Reading a nanobody interface on an immunity repressor

The target is an immunity repressor, or possibly one domain of it, with the sequence MTSRPTPSFAAWLTGEMRRVGYDPAERGGAARFARDTELNPAILSRLLRDKGTADIQTCRVLARRLGHTVPQVLAAAGLIAPDEADASPEPREYSRREHIAALVGDDPDAQEAVIALLRALKKWAS

The starting binder is a nanobody (VHH) of 119 residues: QVQLVESGGGLVQAGGSLRLSCTASGRTYSLLTMAWFRQAPGKEREFLATVYWDDGEAYYMDSVKGRFTISRDKGKNTVYLQMDSLKPEDTAVYYCTARTYSRFGKEYWGQGTQVTVSS

Modelled complex:
């Protein structure tokens, strides 16, 4: 028994926009979304009709506004495989990296220095 | 798997306030967003607000902007919806949702909590 087909990007995008209060089938819905996200209205219109491919900047905007990661949007667009969208690290490592970033900021050198110290003290499970 | 449990619903008079809570459990280490929806009898489910787990940035439906405030407490894995100036049309079942960094952008839903606003 085959599963249901993966929706097209336009179908996916329509559902996600409706989820957050922008119905493209209603007059002005897509225009309001384009205005509120500062997307080019012509680009959004083409994407909603499966007439083109979102560039990386458009994917970033969509991800942030719709509550997704960029890889999740890329997978919805068929640009990467769905399992490539799930690039989460091991749960313990991900949580520790998030906590380290909260303590020392977004500086990657500082973060890696703390991680290296924790490894030397045998406090890092990697 | 993420499990979501809403609380704080109840009966309140018009003009009143209510605070809803939703606590996430299970694989909560990669929460991306949490959000609130509601569904009134005979109506489609309606998005209200969402909050990003990392920085607390929030987005609101125009109909509730200025009256509802979404917030989160990362230490308790809990999202809140502060509802002020309630109106009878806010009567609905309120649902908490969550999305994680897990593949496919899967969305998890709570069972809902009833809010009833009497005139």
């Amino acid at each position: 028994m085959t599963s249901r087909p993966t929706p097209s990007f336009a179908a996916w995008l329509t559902g996600e926009m409706r989820r957050v209060g922008y119905d493209p089938a209603e007059r002005g819905g897509a225009a309001r979304f384009a205005r509120d996200t500062e997307l080019n209205p012509a680009i959004l219109s083409r994407l909603l009709r499966d007439k083109g491919t979102a560039d990386i900047q458009t994917c970033r905007v969509l991800a942030r506004r719709l509550g997704h990661t960029v890889p999740q949007v890329l997978a919805a667009a068929g640009l990467i495989a769905p399992d490539e969208a799930d690039a989460s690290p091991e749960p313990r490592e991900y949580s520790r990296r998030e906590h380290i970033a909260a303590l020392v900021g977004d500086d990657p050198d500082a973060q890696e220095a703390v991680i290296a110290l924790l490894r030397a003290l045998k406090k890092w499970a990697s | 798997q993420v499990q979501l449990v809403e609380s704080g619903g109840g009966l309140v008079q018009a003009g009143g306030s209510l605070r809803l809570s939703c606590t996430a459990s299970g694989r909560t280490y990669s929460l991306l967003t949490m959000a609130w929806f509601r569904q009134a009898p005979g109506k489609e489910r309606e998005f209200l607000a969402t909050v990003y787990w990392d920085d607390g940035e929030a987005y609101y439906m125009d109909s509730v902007k200025g009256r509802f405030t979404i917030s989160r407490d990362k230490g308790k894995n809990t999202v809140y919806l502060q509802m002020d100036s309630l109106k009878p049309e806010d009567t609905a079942v309120y649902y908490c949702t969550a999305r994680t960094y897990s593949r496919f952008g899967k969305e998890y839903w709570g069972q809902g909590t009833q809010v009833t606003v009497s005139s």

Residues are numbered sequentially along each chain, not by an antibody scheme. Every structure and outcome here is a computational prediction, and none comes from an assay.

The site is mostly helical. At its centre, the target's R64 and R65 lead into a loop of G67, H68 and T69, followed by Q72. The binder's CDR2 faces R64 and R65, while CDR3 runs from the target's E16 and R19 past the loop to D86. Binder framework residues F37 and F47 also lean on R19. Each round alters the parent, meaning the best design so far, and is compared with it.

Round 1 makes Y101D in CDR3, where the tyrosine rests against the target's T69. The substitution is predicted to be neutral, and the parent stays. The aspartate only grazes T69 and Q72, which suggests that the ring contributes little here.

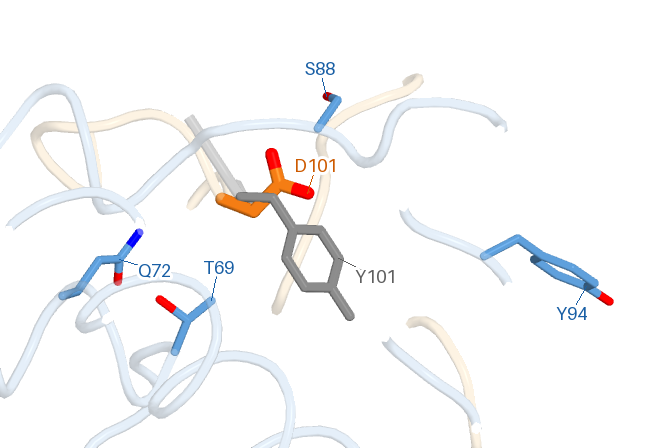
Y101D near target T69 and Q72, with the old side chain gray, the new one orange and target residues blue. The close-ups each come from a single predicted structure, whose polar contacts are dashed; a bond that most other predictions lack is treated as absent in the text.

Round 2 makes S102R, also in CDR3. The serine hydrogen-bonds to target Q72 through its backbone. The modelled interaction gets much stronger, and this variant becomes the parent. The arginine forms salt bridges with target E90 and E98, so a long cation reaching acidic groups is a plausible cause. However, the pose also shifts: binder Y101 gains target E90 and P91, and binder F104 moves from P82 to Q72. The benefit may partly reflect this rearrangement.

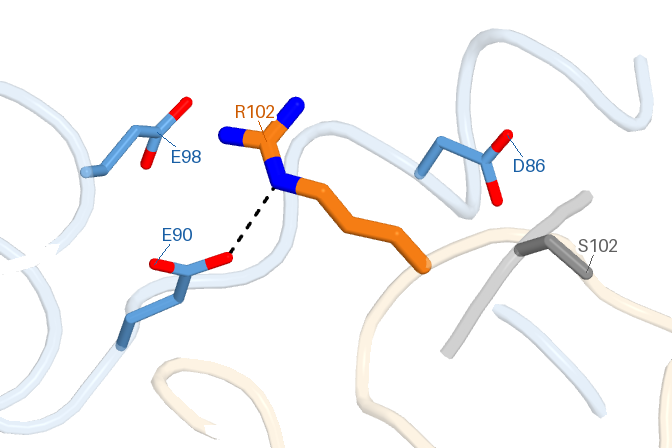
S102R with target D86, E90 and E98.

Round 3 makes Y52R in CDR2. The tyrosine lies against target R64 and hydrogen-bonds to the backbone of A63 and R64. The variant is superior by the score and is carried forward. R52 still lies against R64, despite their like charges, and now bonds to the backbone of A63 and H68. Carbonyls exposed at a helix end are good partners for a guanidinium group, which may explain the gain. Binder T33 also picks up target G67, and F104 picks up W12.

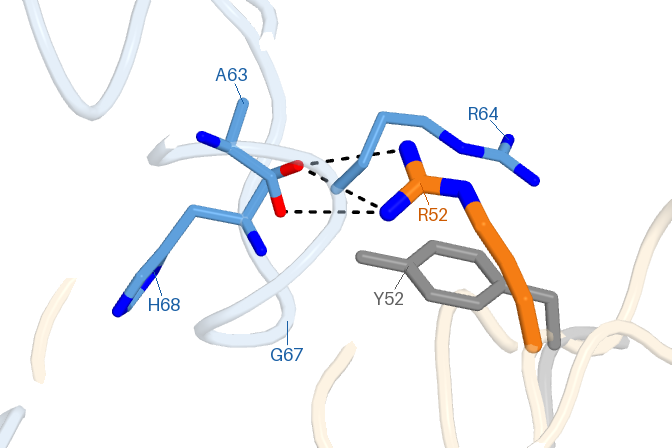
Y52R with target A63, R64, G67 and H68.

Round 4 combines L32T/Y59R/R99G. L32 in CDR1 touches target H68 and T69, and Y59 in CDR2 touches R65. R99 in CDR3 forms a salt bridge with target E16, lies against R19 and H68, and hydrogen-bonds to H68 and the L66 backbone. The combination is predicted to be strongly deleterious and is dropped. No reliable pose emerges. Losing the arginine's network could be responsible, but this round cannot separate the substitutions.

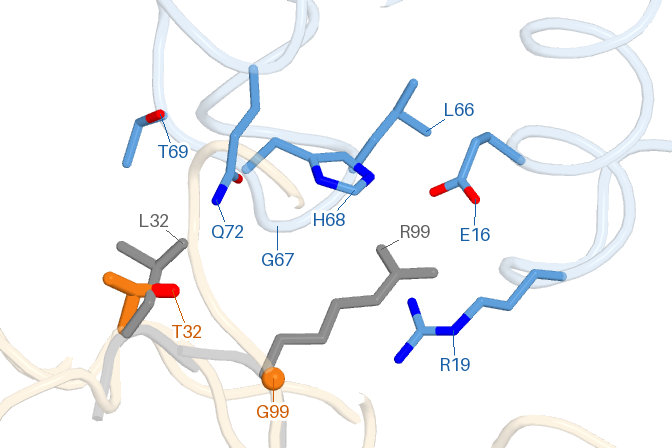
R99G and L32T, with the variant laid onto the earlier pose, near target E16, R19, H68 and T69.

Round 5 makes D54I in CDR2, at an aspartate that only brushes target R64. The modelled interaction becomes much weaker, so D54 stays. The isoleucine finds no lasting partner, binder R52 loses its bonds to the target backbone, and F104 loses H68. Perhaps the aspartate shapes CDR2 or offsets the positive charge near R52. A residue can apparently matter while making almost no contact.

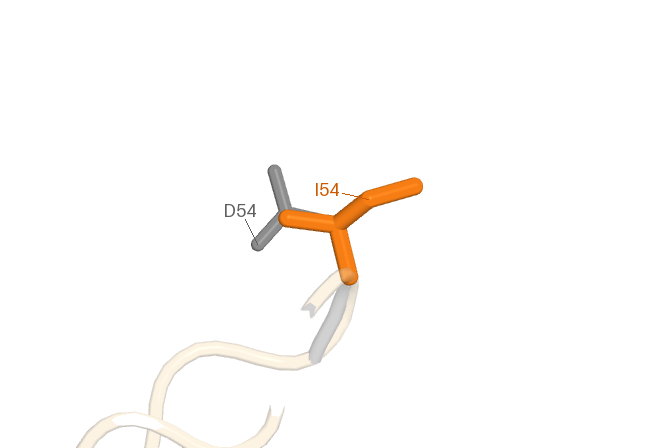
D54I, with the old binder laid onto the new pose and no target residue close enough to draw.

Round 6 combines D55P/Y59W/R99Y. D55 in CDR2 pairs with target R64, Y59 touches R65, and R99 bridges E16 and the central loop. By the score the variant is far inferior, and it is set aside. It cannot be placed on the target with confidence. The substitutions remove charge pairs and put a rigid proline into a loop, so there are several possible causes.

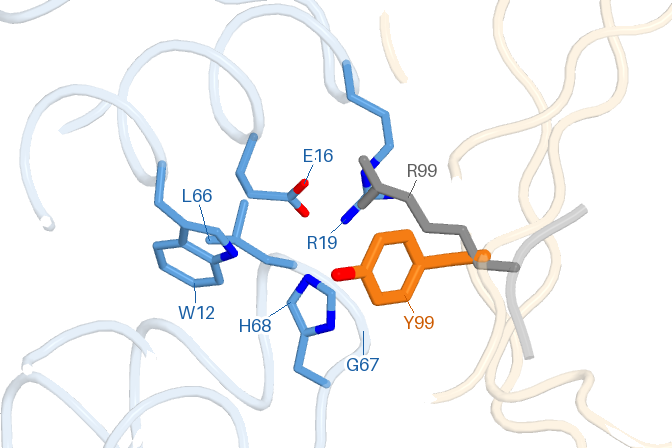
R99Y among target W12, E16, R19 and H68.

Round 7 combines L32S/D55I/R102Y. L32 contacts target H68 and T69, D55 pairs with R64, and R102 now pairs with E90. Together they are predicted to be highly deleterious, and the parent is kept. Again there is no dependable pose. Hydrophobic packing and salt bridges are given up together, and their shares of the loss are unknown.

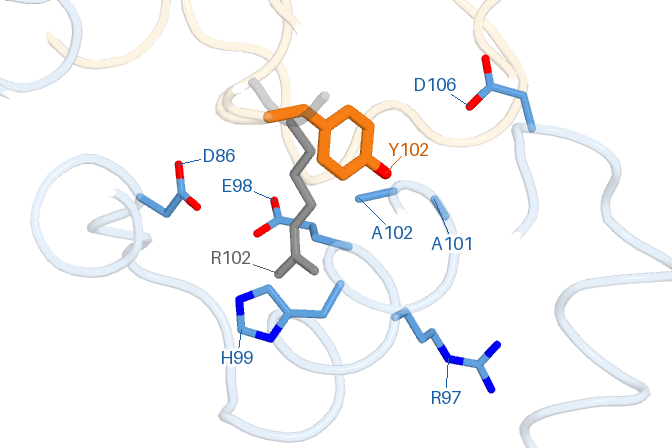
R102Y with target D86, R97, E98 and D106.

Round 8 combines E57D/Y59W/Y101R. E57 in CDR2 forms a salt bridge with target R64, and Y59 touches R65. Y101 rests on T69 and bonds to Q72 through its backbone. The modelled interaction gets stronger, and all three substitutions enter the parent. The shorter D57 pairs with both R64 and R65, and the broader W59 covers target Y22, T37 and R65. R101 keeps the tyrosine's contacts and adds a salt bridge to target E112. Each is chemically sensible, but none can take the credit alone. Y59W also appeared in round 6, so a poor combination need not condemn every member.

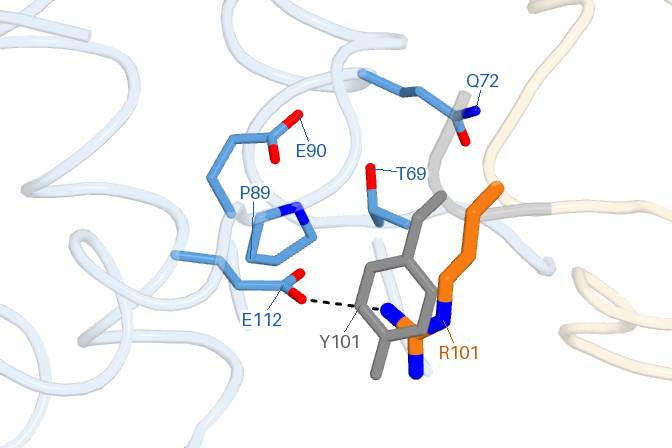
Y101R with target T69, Q72 and E112.

Round 9 combines T97Q/R99Q/R101Y, all in CDR3. T97 skims target R19, R99 holds E16 and the central loop, and R101 contacts T69, Q72 and E112. This variant is far inferior by the score and is discarded. Q97 still skims R19, while Q99 makes only faint contacts. Y101 keeps T69 and Q72 and gains P89, but loses E112. The missing salt bridges are likely contributors.

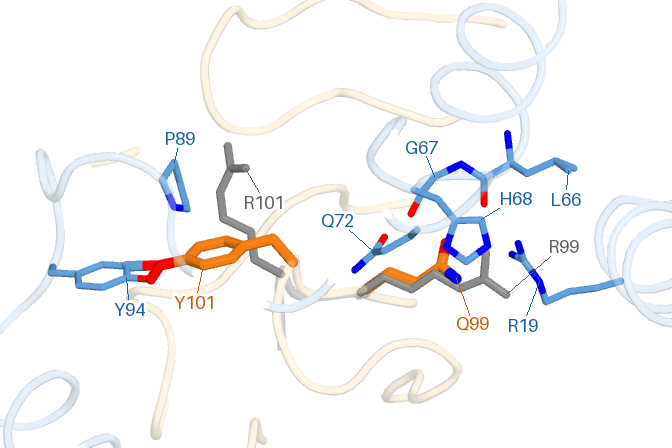
R101Y and R99Q, with the old binder laid onto the new pose, near target R19, H68, Q72 and P89.

Round 10 combines R52H/R99S/R102S. R52 bonds to the backbone of target A63 and H68, R99 ties E16 to the loop, and R102 by now only grazes Q72, D86 and S88. A much weaker modelled interaction results, and the parent stands. H52 contacts only R64, S99 bonds to the G67 backbone, and S102 regains its backbone bond to Q72. The shorter side chains at 52 and 99 probably cannot span their former partners, though neither is isolated here.

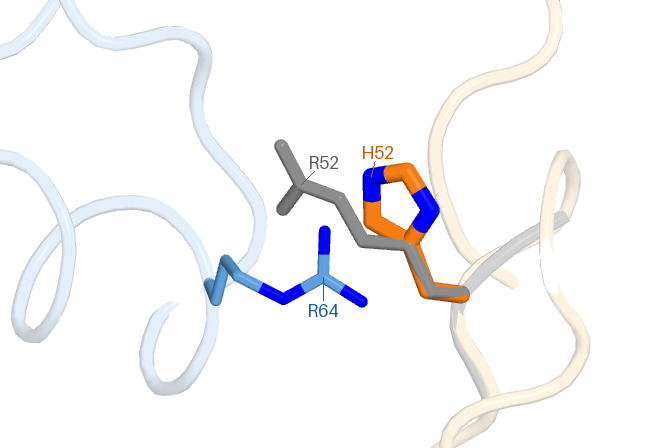
R52H beside target R64, with the old binder laid onto the new pose.

Round 11 makes R99Q alone, replacing the arginine that contacts target E16, R19, L66 and H68. It is predicted to be strongly deleterious and is not kept. The glutamine merely rests on G67. A neutral amide apparently lacks the charge and reach needed here, and this substitution could by itself account for round 9.

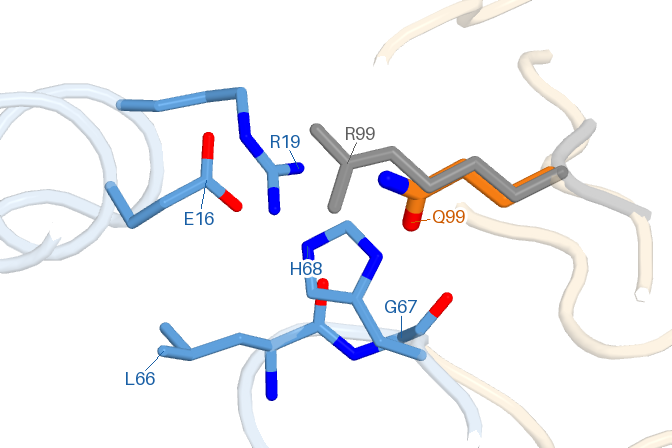
R99Q with target E16, R19, L66, G67 and H68.

Round 12 makes R52K, at the arginine that lies against target R64 and bonds to the A63 and H68 backbone. The score places it far below the parent, so R52 remains. The lysine makes no persistent contact, binder W59 loses target T37, and R101 loses its bond to Q72. Charge alone seems insufficient. Arginine, like the original tyrosine, offers a flat group that can both pack and donate hydrogen bonds, whereas lysine ends in a compact ammonium group.

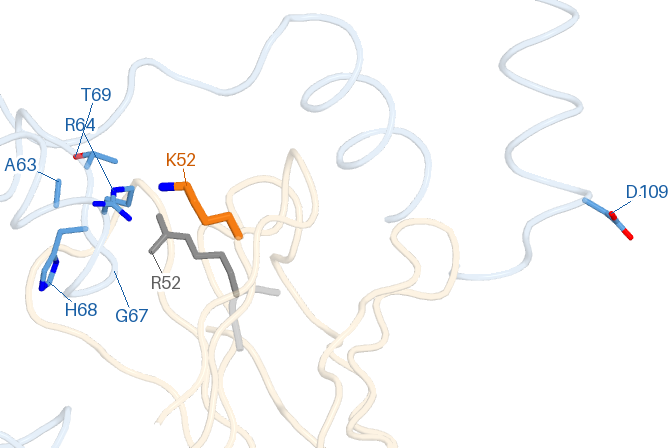
R52K with target A63, R64, H68 and D109.

Round 13 makes F104P in CDR3. The phenylalanine contacts target W12, H68, Q72 and A76, and its backbone bonds to D86. The predicted effect is neutral, and the parent is unchanged. The proline touches only Q72, and binder T100 loses its bond to that residue, while W59 gains one to the target D36 backbone. The contacts do not readily explain why so much packing can be spared.

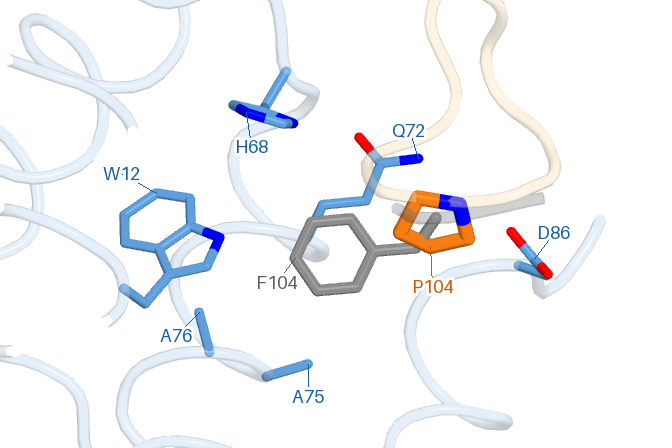
F104P with target W12, H68, Q72 and A76.

Round 14 makes Y29H in CDR1. The tyrosine touched target P91 at the start but has no stable partner in the parent. The modelled interaction is essentially unchanged, and Y29 stays. The histidine also finds no partner, as expected for a position outside the interface.

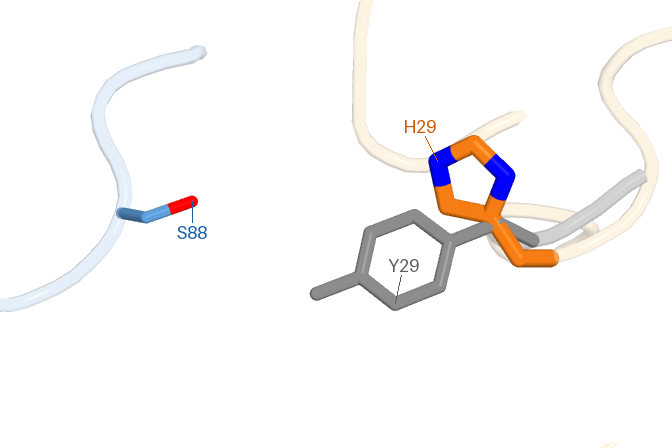
Y29H near target S88.

Round 15 makes R99G alone, removing the side chain that links target E16 to L66 and H68. The variant is far inferior by the score and is rejected. No trustworthy pose remains, so this substitution would be enough to explain round 4. Glycine offers none of the arginine's contacts and may also loosen CDR3.

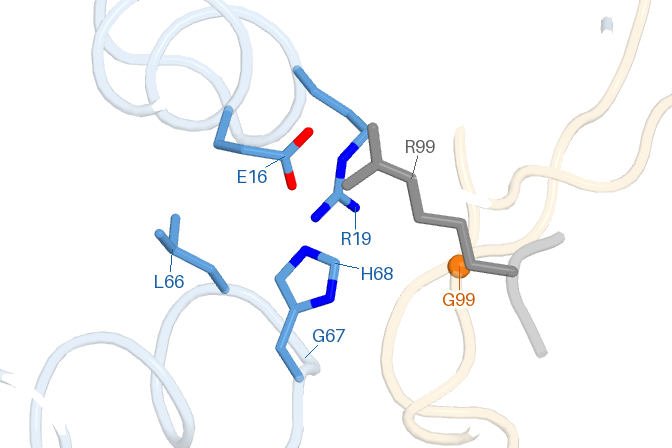
R99G with target E16, R19, L66, G67 and H68.

The best design overall is the round 8 variant, carrying Y52R/E57D/Y59W/Y101R/S102R. It is far superior to the start by the score, and its interface is predicted with confidence. Its sequence is QVQLVESGGGLVQAGGSLRLSCTASGRTYSLLTMAWFRQAPGKEREFLATVRWDDGDAWYMDSVKGRFTISRDKGKNTVYLQMDSLKPEDTAVYYCTARTRRRFGKEYWGQGTQVTVSS

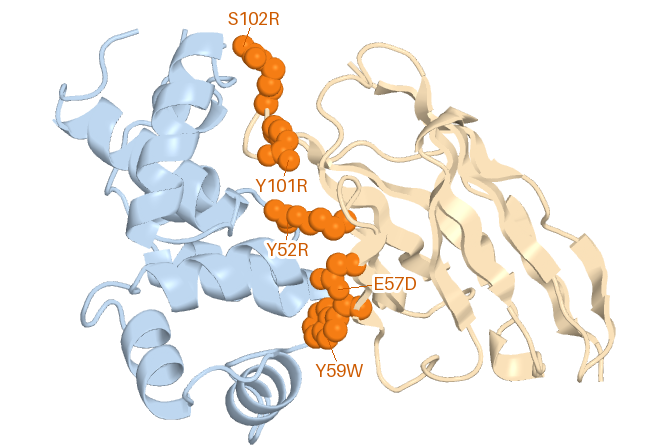
The whole final complex, with the target pale blue, the binder pale orange and side chains that differ from the start as orange spheres.

Against this target, the predictions favor arginine at binder position 99, reaching target E16 and the L66 to H68 loop, and arginine at 52, bonding to the backbone of A63 and H68. They also favor keeping binder D54, apparently as indirect support. Acidic residues at 55 and 57 facing target R64 and R65, tryptophan at 59 and arginine at 101 fit the best model, although their individual contributions are not established. Arginine at 102 brings the largest predicted gain, yet its salt bridges do not persist in the final pose. Positions 29 and 104 tolerate the substitutions tried. What the predictions argue against is a short or neutral side chain at 99, lysine in place of arginine at 52, and a hydrophobic residue such as isoleucine at 54.